# Shaping a nanobody interface against a HicB-like antitoxin

The target was a HicB-like antitoxin domain-containing protein from Mesorhizobium.

Target sequence: MRRYVGVIHKENNSDFGLSFPDFPGVVTAGRTIAEVHRLAESALAFHVEGLIEEGEPIPEPTSPEHVIADKDALTTIQVRLKAARQLAGRPS

Starting nanobody, numbered sequentially along the chain: EVQLVESGGGVVQPGGSLRLSCAASGFTFSSSTLYWYRQAAGIERELIASINTEGKARYVDSVKGRFTISRDNSENTMYLQMNSLRAEDTGLYYCAATVLPSDRDYFYWGQGTLVTVSS

Computed backbone of the complex, before any changes:
């Protein structure tokens, strides 16, 4: 099962935010780290399903050790790519 | 200072239509990817549609063909046209935005507008 790094950050009085270094512009947020993790799984699956439908390549996961998190990052987590419907069998 | 304010929710019969609006302020709207989420009682928030800065829309299968997301950058407003509504579409609908122009994207939520589909 593929896992992509999610970078978590938080500003004062804000939700936890999560961004994907391997998918620029794919972002989500949640009130707790557990919620943001679940929302990130949904956002990742949604975006990847869109790439498959468009025949676009899916980036390979960047290893956690190679992720450059900015100094404002709170932590990183690994986010599962849940099976998109017919992920492996989709024509380009 | 970032604000996203949803409106247009209400009570509608199955098969009916509603148009939701999301008025945005406090950020550069035209540079942001925008989203609609919904949350039914007892369920986590579900991403249902997105629209990127170039106007390209994406949808989850459960709403494809029934819902249309759009944006009006001159009015700083995003819309969700919901047709052929079903009982399972009932829930609190949130708009959300990825906010630029920093090196790190921020994500903001609206407060939600309630849609009830009942006979």
């Amino acid at each position: 099962m593929r896992r992509y790094v999610g970078v978590i950050h938080k500003e004062n009085n804000s939700d936890f935010g999560l961004s994907f270094p391997d998918f620029p512009g794919v972002v989500t947020a949640g009130r707790t780290i557990a919620e943001v993790h679940r929302l990130a799984e949904s956002a990742l699956a949604f975006h990847v399903e869109g790439l498959i439908e468009e025949g676009e390549p899916i980036p390979e996961p960047t290893s956690p050790e190679h992720v450059i998190a900015d100094k404002d990052a709170l932590t990183t987590i690994q986010v599962r790519l849940k099976a998109a419907r017919q992920l492996a069998g989709r024509p380009s | 200072e970032v604000q996203l304010v949803e409106s247009g929710g209400g009570v509608v019969q199955p098969g009916g239509s509603l148009r939701l609006s999301c008025a945005a302020s406090g950020f550069t709207f035209s540079s942001s990817t925008l989203y609609w989420y919904r949350q039914a009682a007892g369920i986590e928030r579900e991403l249902i549609a997105s629209i990127n800065t170039e106007g390209k829309a994406r949808y989850v299968d459960s709403v494809k063909g029934r819902f249309t997301i759009s944006r009006d950058n001159s009015e700083n407003t995003m819309y969700l046209q919901m047709n052929s509504l079903r009982a399972e579409d009932t829930g609190l609908y949130y708009c959300a935005a990825t906010v630029l122009p920093s090196d790190r994207d921020y994500f903001y939520w609206g407060q939600g507008t309630l849609v009830t589909v009942s006979s």

All structures and outcomes here were predicted by computation, and none was confirmed by experiment.

## CDR2 and the CDR3 contact with the target's strands

What G55S/T98V did, basically, was boost predicted binding greatly. Binder position 55 had no lasting contact before or after, while V98 lay against target V27 as threonine had. Trading a hydroxyl for a methyl plausibly suited that nonpolar neighbour. Elsewhere, binder R58 gained a hydrogen bond to the target's F46 backbone and a salt bridge to E53, while binder Y106 lost its hydrogen bond to target E11. This variant became the template, the design on which further replacements were made.

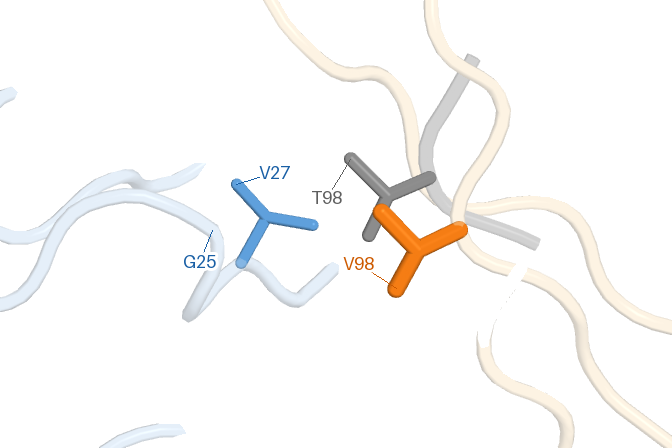
T98V beside target G25 and V27, with the old side chain gray, the new one orange and target residues blue. Only one of the repeated predictions is pictured each time, with dashes for its possible hydrogen bonds; a bond that most other predictions lack is treated as absent in the text.

Against the template, T53S/S55G was predicted to leave binding about the same, and it was not kept. Neither CDR2 position engaged the target. Since glycine returned at 55 without evident cost, T98V was the likelier source of the earlier gain.

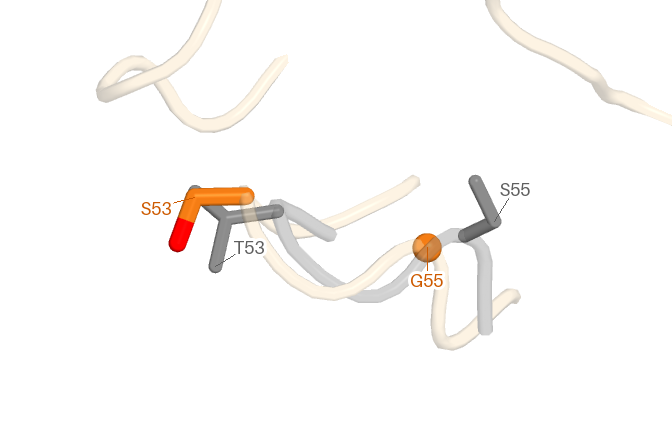
T53S/S55G, with no target residue near enough to draw.

Grafting R104H/F107Y onto the template greatly loosened its modelled grip. In CDR3, R104 had touched target H9 and paired with E11, while F107 had covered the target strand at V27, T28 and A29. The variant could not be placed reliably, so the lost charge and the added hydroxyl were only possible causes.

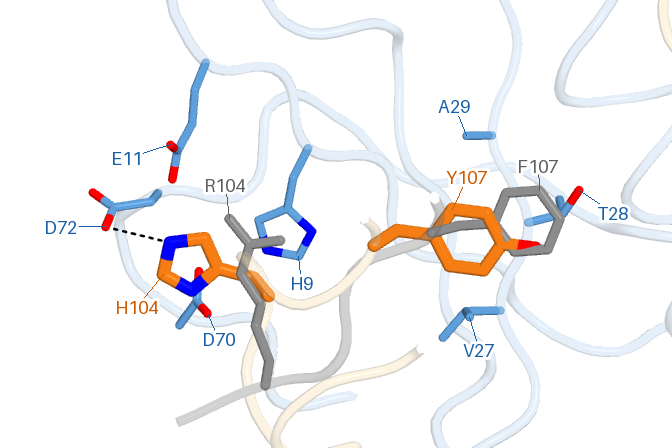
R104H/F107Y among target H9, E11, V27, T28, A29, D70 and D72.

Where P101L/D103G was made, predicted affinity climbed. Neither CDR3 position held a steady contact before or after, so contacts did not explain the gain. The loop may have settled more easily, or benefited from shedding a negative charge near an acidic target. This variant became the template.

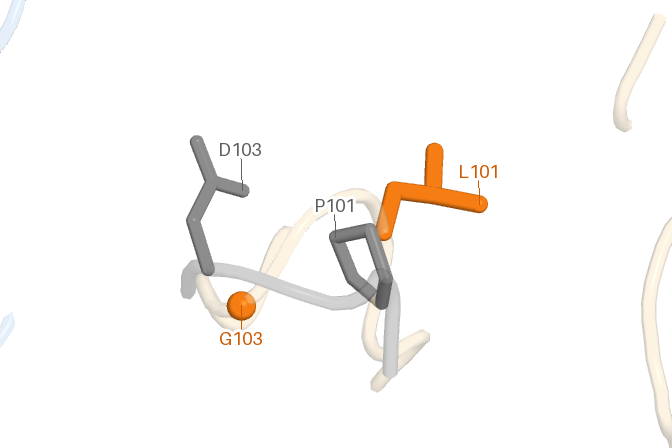
P101L/D103G, with no target residue in drawing range.

## The helical face and the strand patch

What R58W/D105F did was sharply reduce predicted binding. In CDR2, R58 had lain along target helix residues F46 and G50 and paired with E53, while binder D105 had touched target V27. No dependable arrangement emerged for the variant. Both replacements exchanged a charge for aromatic bulk, and either could have been responsible.

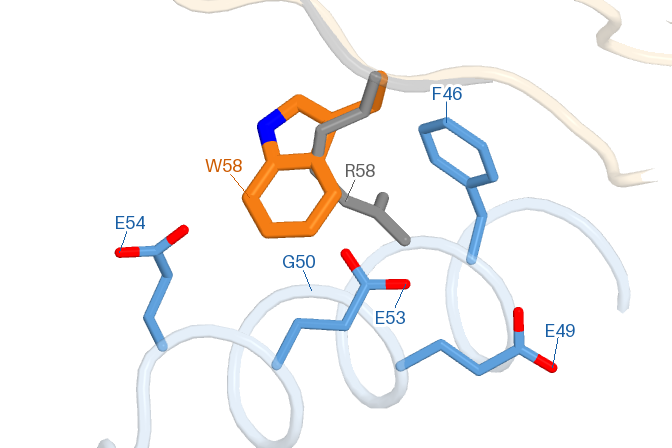
R58W laid onto the template's pose, near target F46, E49, G50, E53 and E54.

Compared with the template, S50I/F107L was predicted to make a far poorer binder. I50 in CDR2 still met target F46, and L107 still covered the target strand. Despite some new framework contacts, binder W109 lost its hydrogen bond to the target's A29 backbone, and binder D105 left target V27. The altered side-chain shapes may have unsettled the fit along the strand.

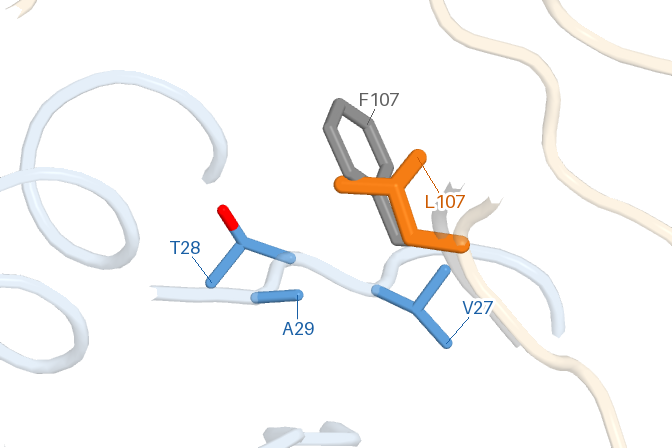
F107L against target V27, T28 and A29.

Adding E54A/L101Q to the template left its modelled grip about unchanged, and the pair was not kept. Neither binder position had a steady partner, which probably explained the tolerance. Binder W109 lost contact with target L39 at no apparent cost.

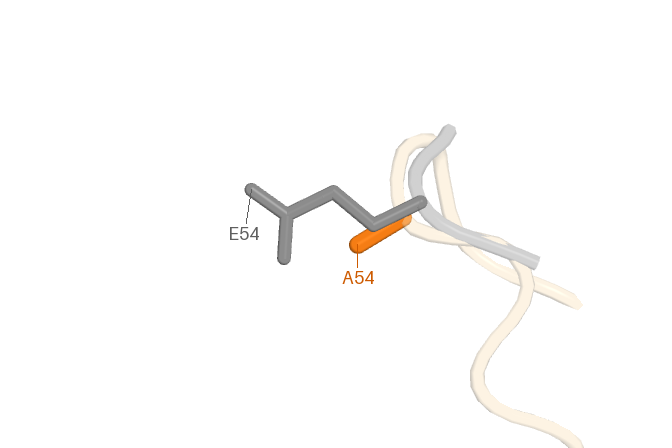
Binder E54A, with no target residue close enough to show.

With R58Y/V98M, predicted affinity fell steeply. Y58 kept contact with target F46 but lacked arginine's backbone hydrogen bond and salt bridge, and M98 still touched target V27. The binder shifted, its R104 no longer resting on target H9 nor its W109 on target L39. Either the missing charge or the longer methionine could have displaced it.

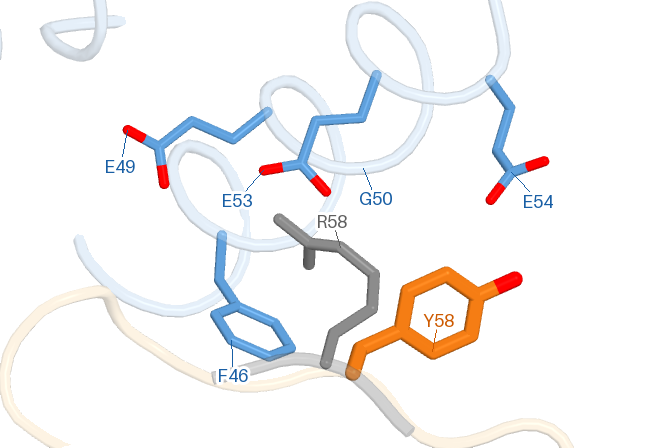
R58Y near target F46, E49, G50, E53 and E54.

## CDR3 along target V27 to A29

What G103D/F107L did was reduce predicted binding. The restored aspartate sat near target D72, where like charges would be expected to repel. L107 reached target V27 and T28 but, unlike phenylalanine, missed A29. Both changes may have contributed.

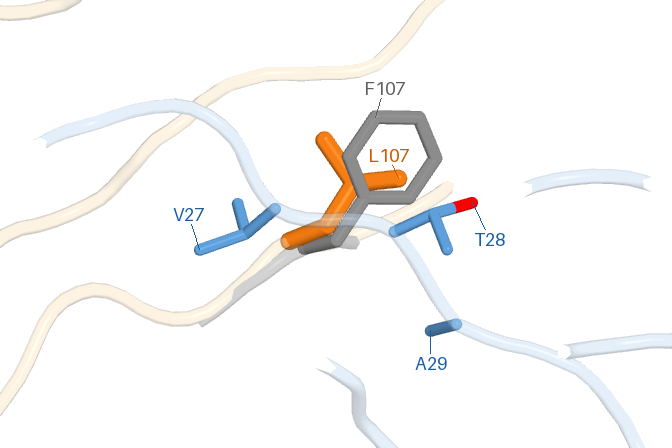
F107L beside target V27, T28 and A29.

Against the template, Y106E/F107H was predicted to give a poorer binder. Y106 had rested against target E11, and glutamate put a negative charge beside that acid. H107 kept the strand contacts with a more polar ring, perhaps a worse match for target V27 and A29. Binder R45 gained a salt bridge to target E35, while binder R58 lost its backbone hydrogen bond.

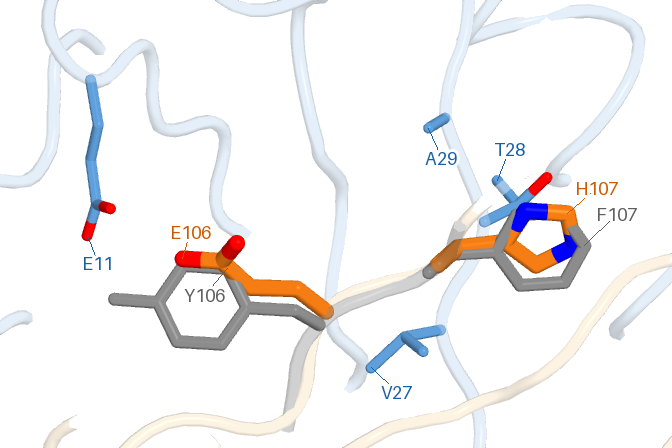
Y106E/F107H with target E11, V27, T28 and A29.

Grafting Y106W/F107T onto the template loosened its computed grip severely. W106 spread beyond target E11 to H9, S14 and G17, while the small T107 kept target T28 and A29 but lost V27. Wider contact at 106 apparently could not make up for thinner coverage of the strand, or was itself unfavorable.

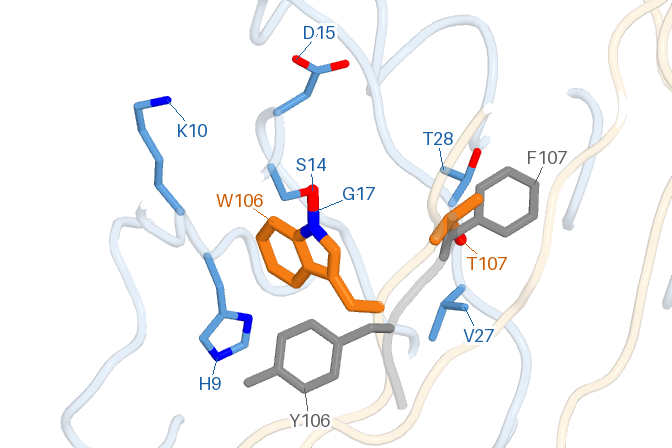
Y106W/F107T near target H9, S14, G17, V27 and T28.

Where R104L/F107L was made, expected affinity dropped sharply. R104 had hydrogen-bonded to target H9 and paired with E11, whereas leucine, capable of neither, only grazed target D70. L107 stayed on the strand, but binder R58 lost its polar links to the helix and binder D105 left target V27. The disturbance thus seemed to reach across the interface.

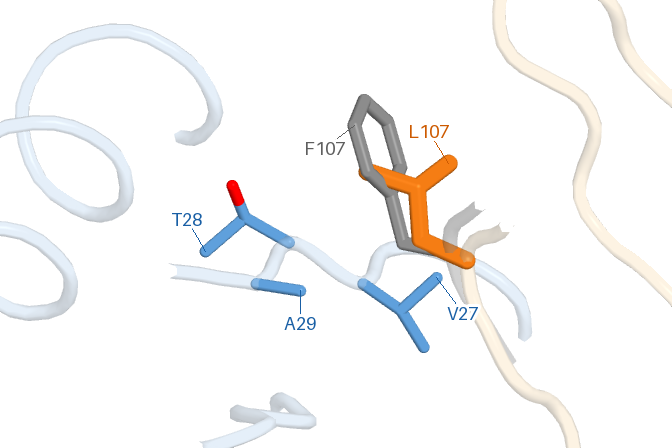
F107L facing target V27, T28 and A29.

What S31A/F107L did was cut predicted binding heavily. Position 31 in CDR1 had no steady contact in either form, so suspicion fell on L107. Although leucine touched the same target residues as phenylalanine, binder D105 again left target V27, and binder W109 lay against target A29 without its hydrogen bond. The flat aromatic ring may have helped seat these neighbours.

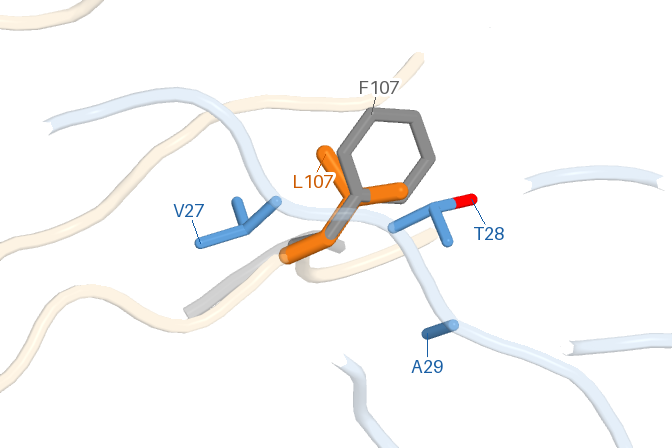
F107L alongside target V27, T28 and A29.

Relative to the template, D105E/F107L was predicted to yield a much poorer binder. E105 exchanged contact with target V27 for a hydrogen bond to the G25 backbone. L107 missed target A29, and binder W109 lost its hydrogen bond there. Binder R58 switched its polar links from target F46 and E53 to H47 and E54. The new bonds evidently did not offset the losses.

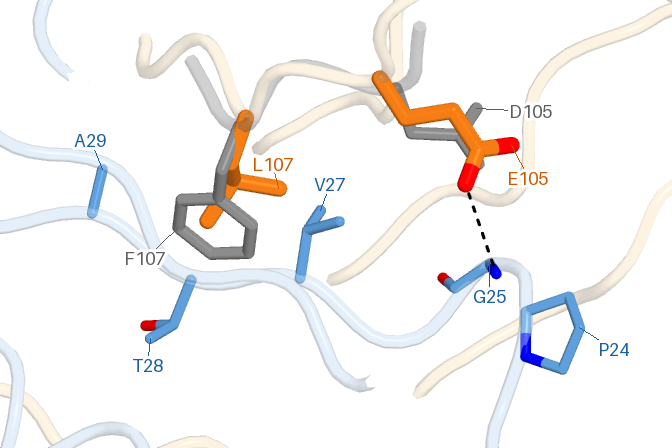
D105E/F107L with target P24, G25, V27, T28 and A29.

## CDR2 and the acidic helix

Putting K56Y/R58Y into the template loosened its modelled grip. K56 had formed a salt bridge with target E54, while Y56 found no steady partner. Y58 lay along target F46 and G50 and hydrogen-bonded to target E54, but the bridge to E53 was gone. Neutral rings probably suited this acidic helix less well than positive charges.

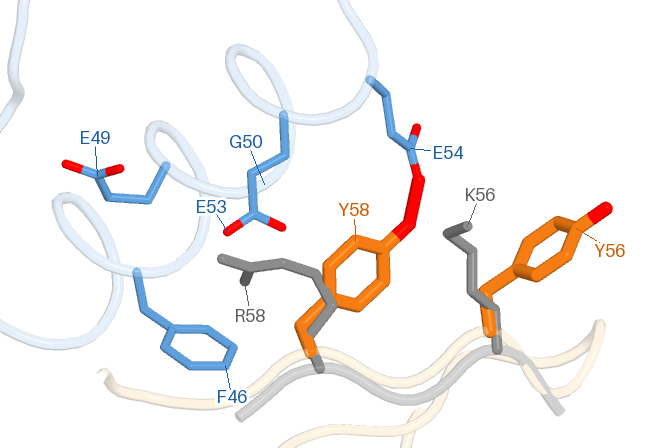
K56Y/R58Y beside target F46, E49, G50, E53 and E54.

Where T53S/E54A was made, predicted affinity was essentially preserved, and the template stayed. Both binder positions remained without steady contacts, and binder W109 again parted from target L39 with little effect.

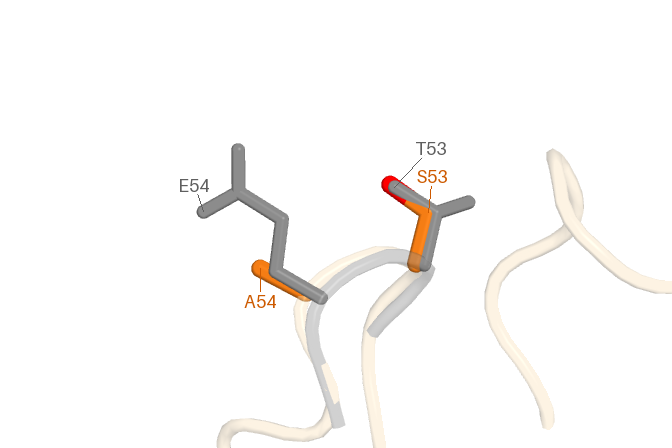
Binder T53S/E54A, with no target residue near enough to appear.

What R58Y/D105E did was lower predicted binding. Y58 retained contact with target F46 and G50, but a hydrogen bond to target E54 replaced arginine's polar links. E105 again moved from target V27 to the G25 backbone. The result fitted a preference for positive charge at 58, although E105 could have shared the blame.

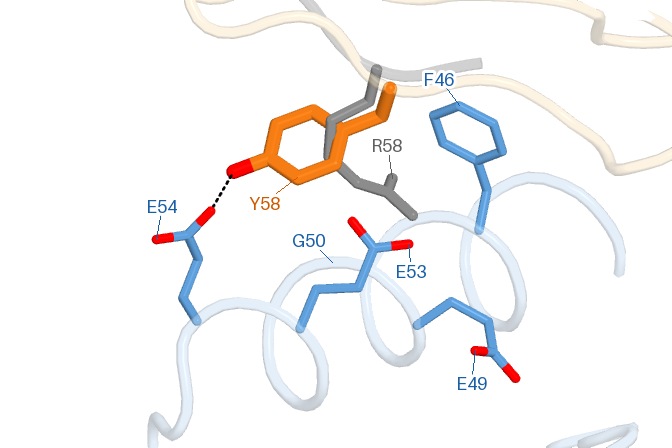
R58Y against target F46, E49, G50, E53 and E54.

Against the present template, T53S/S55G was predicted to leave binding much as it was, and it was not adopted. As before, neither CDR2 position engaged the target. Only the contact between binder W109 and target L39 was lost.

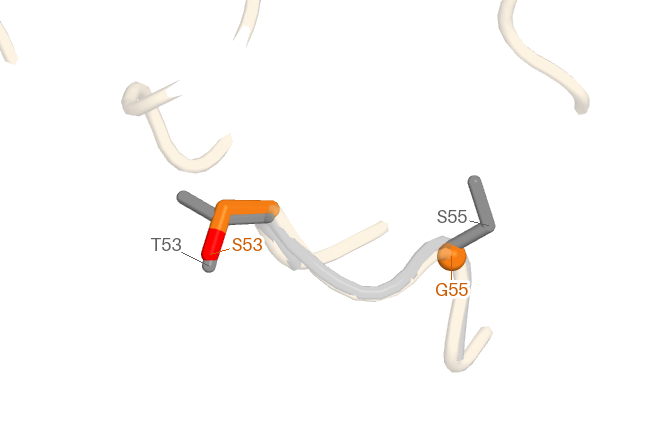
T53S/S55G, with no target residue within drawing distance.

Grafting R58K/Y106R onto the template left its computed grip about unchanged, so the template was retained. K58 lay along target F46 and G50 without arginine's hydrogen bond or salt bridge, while R106 formed a salt bridge with target E11. Binder D105 and W109 lost touch with target V27 and L39, respectively. Positive charge at 58 may have sufficed, or the new bridge may have masked a loss.

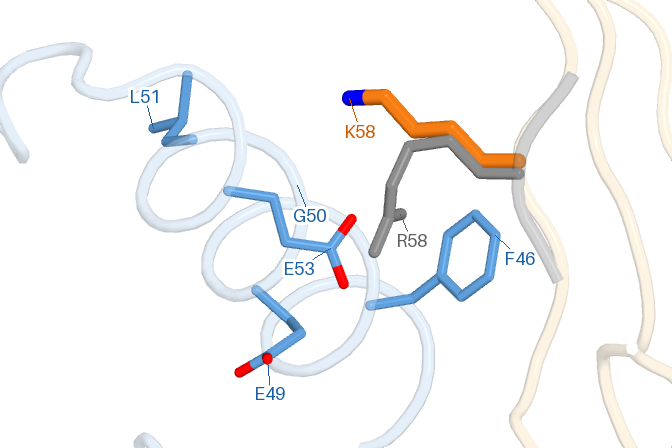
R58K near target F46, E49, G50, L51 and E53.

## The interface as a whole

The best design carried G55S/T98V/P101L/D103G. It was predicted to bind far better than the starting nanobody, with a confidently modelled interface.

Final sequence: EVQLVESGGGVVQPGGSLRLSCAASGFTFSSSTLYWYRQAAGIERELIASINTESKARYVDSVKGRFTISRDNSENTMYLQMNSLRAEDTGLYYCAAVVLLSGRDYFYWGQGTLVTVSS

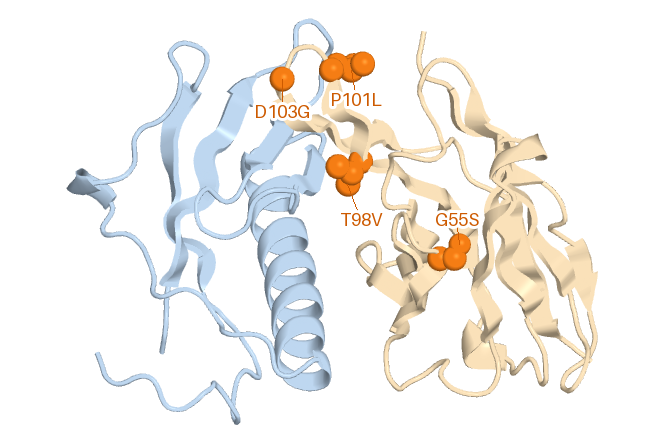
The final complex, with the target pale blue, the binder pale orange and side chains that differ from the start as orange spheres.

On the target's V27 to A29 strand, the predictions favored a compact nonpolar valine at binder position 98 and phenylalanine at 107, flanked by D105 and the backbone hydrogen bond from W109. Every variant with leucine, histidine, threonine or tyrosine at 107 fared worse, although each also carried another replacement.

Around the target's acids, they favored positive side chains: binder K56 facing target E54, R58 facing E53, and R104 facing E11 and H9. Lysine at 58 was tolerated alongside Y106R. Binder L47, S50 and V60 surrounded target F46, and binder E44 paired with target R38, though the framework positions were never varied.

Binder positions 53 to 55 tolerated the small residues tried, and L101 with G103 was favored despite making no steady contact. The predictions argued against aromatic residues at 58, acids at 103 or 106 near target D72 and E11, and giving up R104 or F107, even when new contacts appeared elsewhere.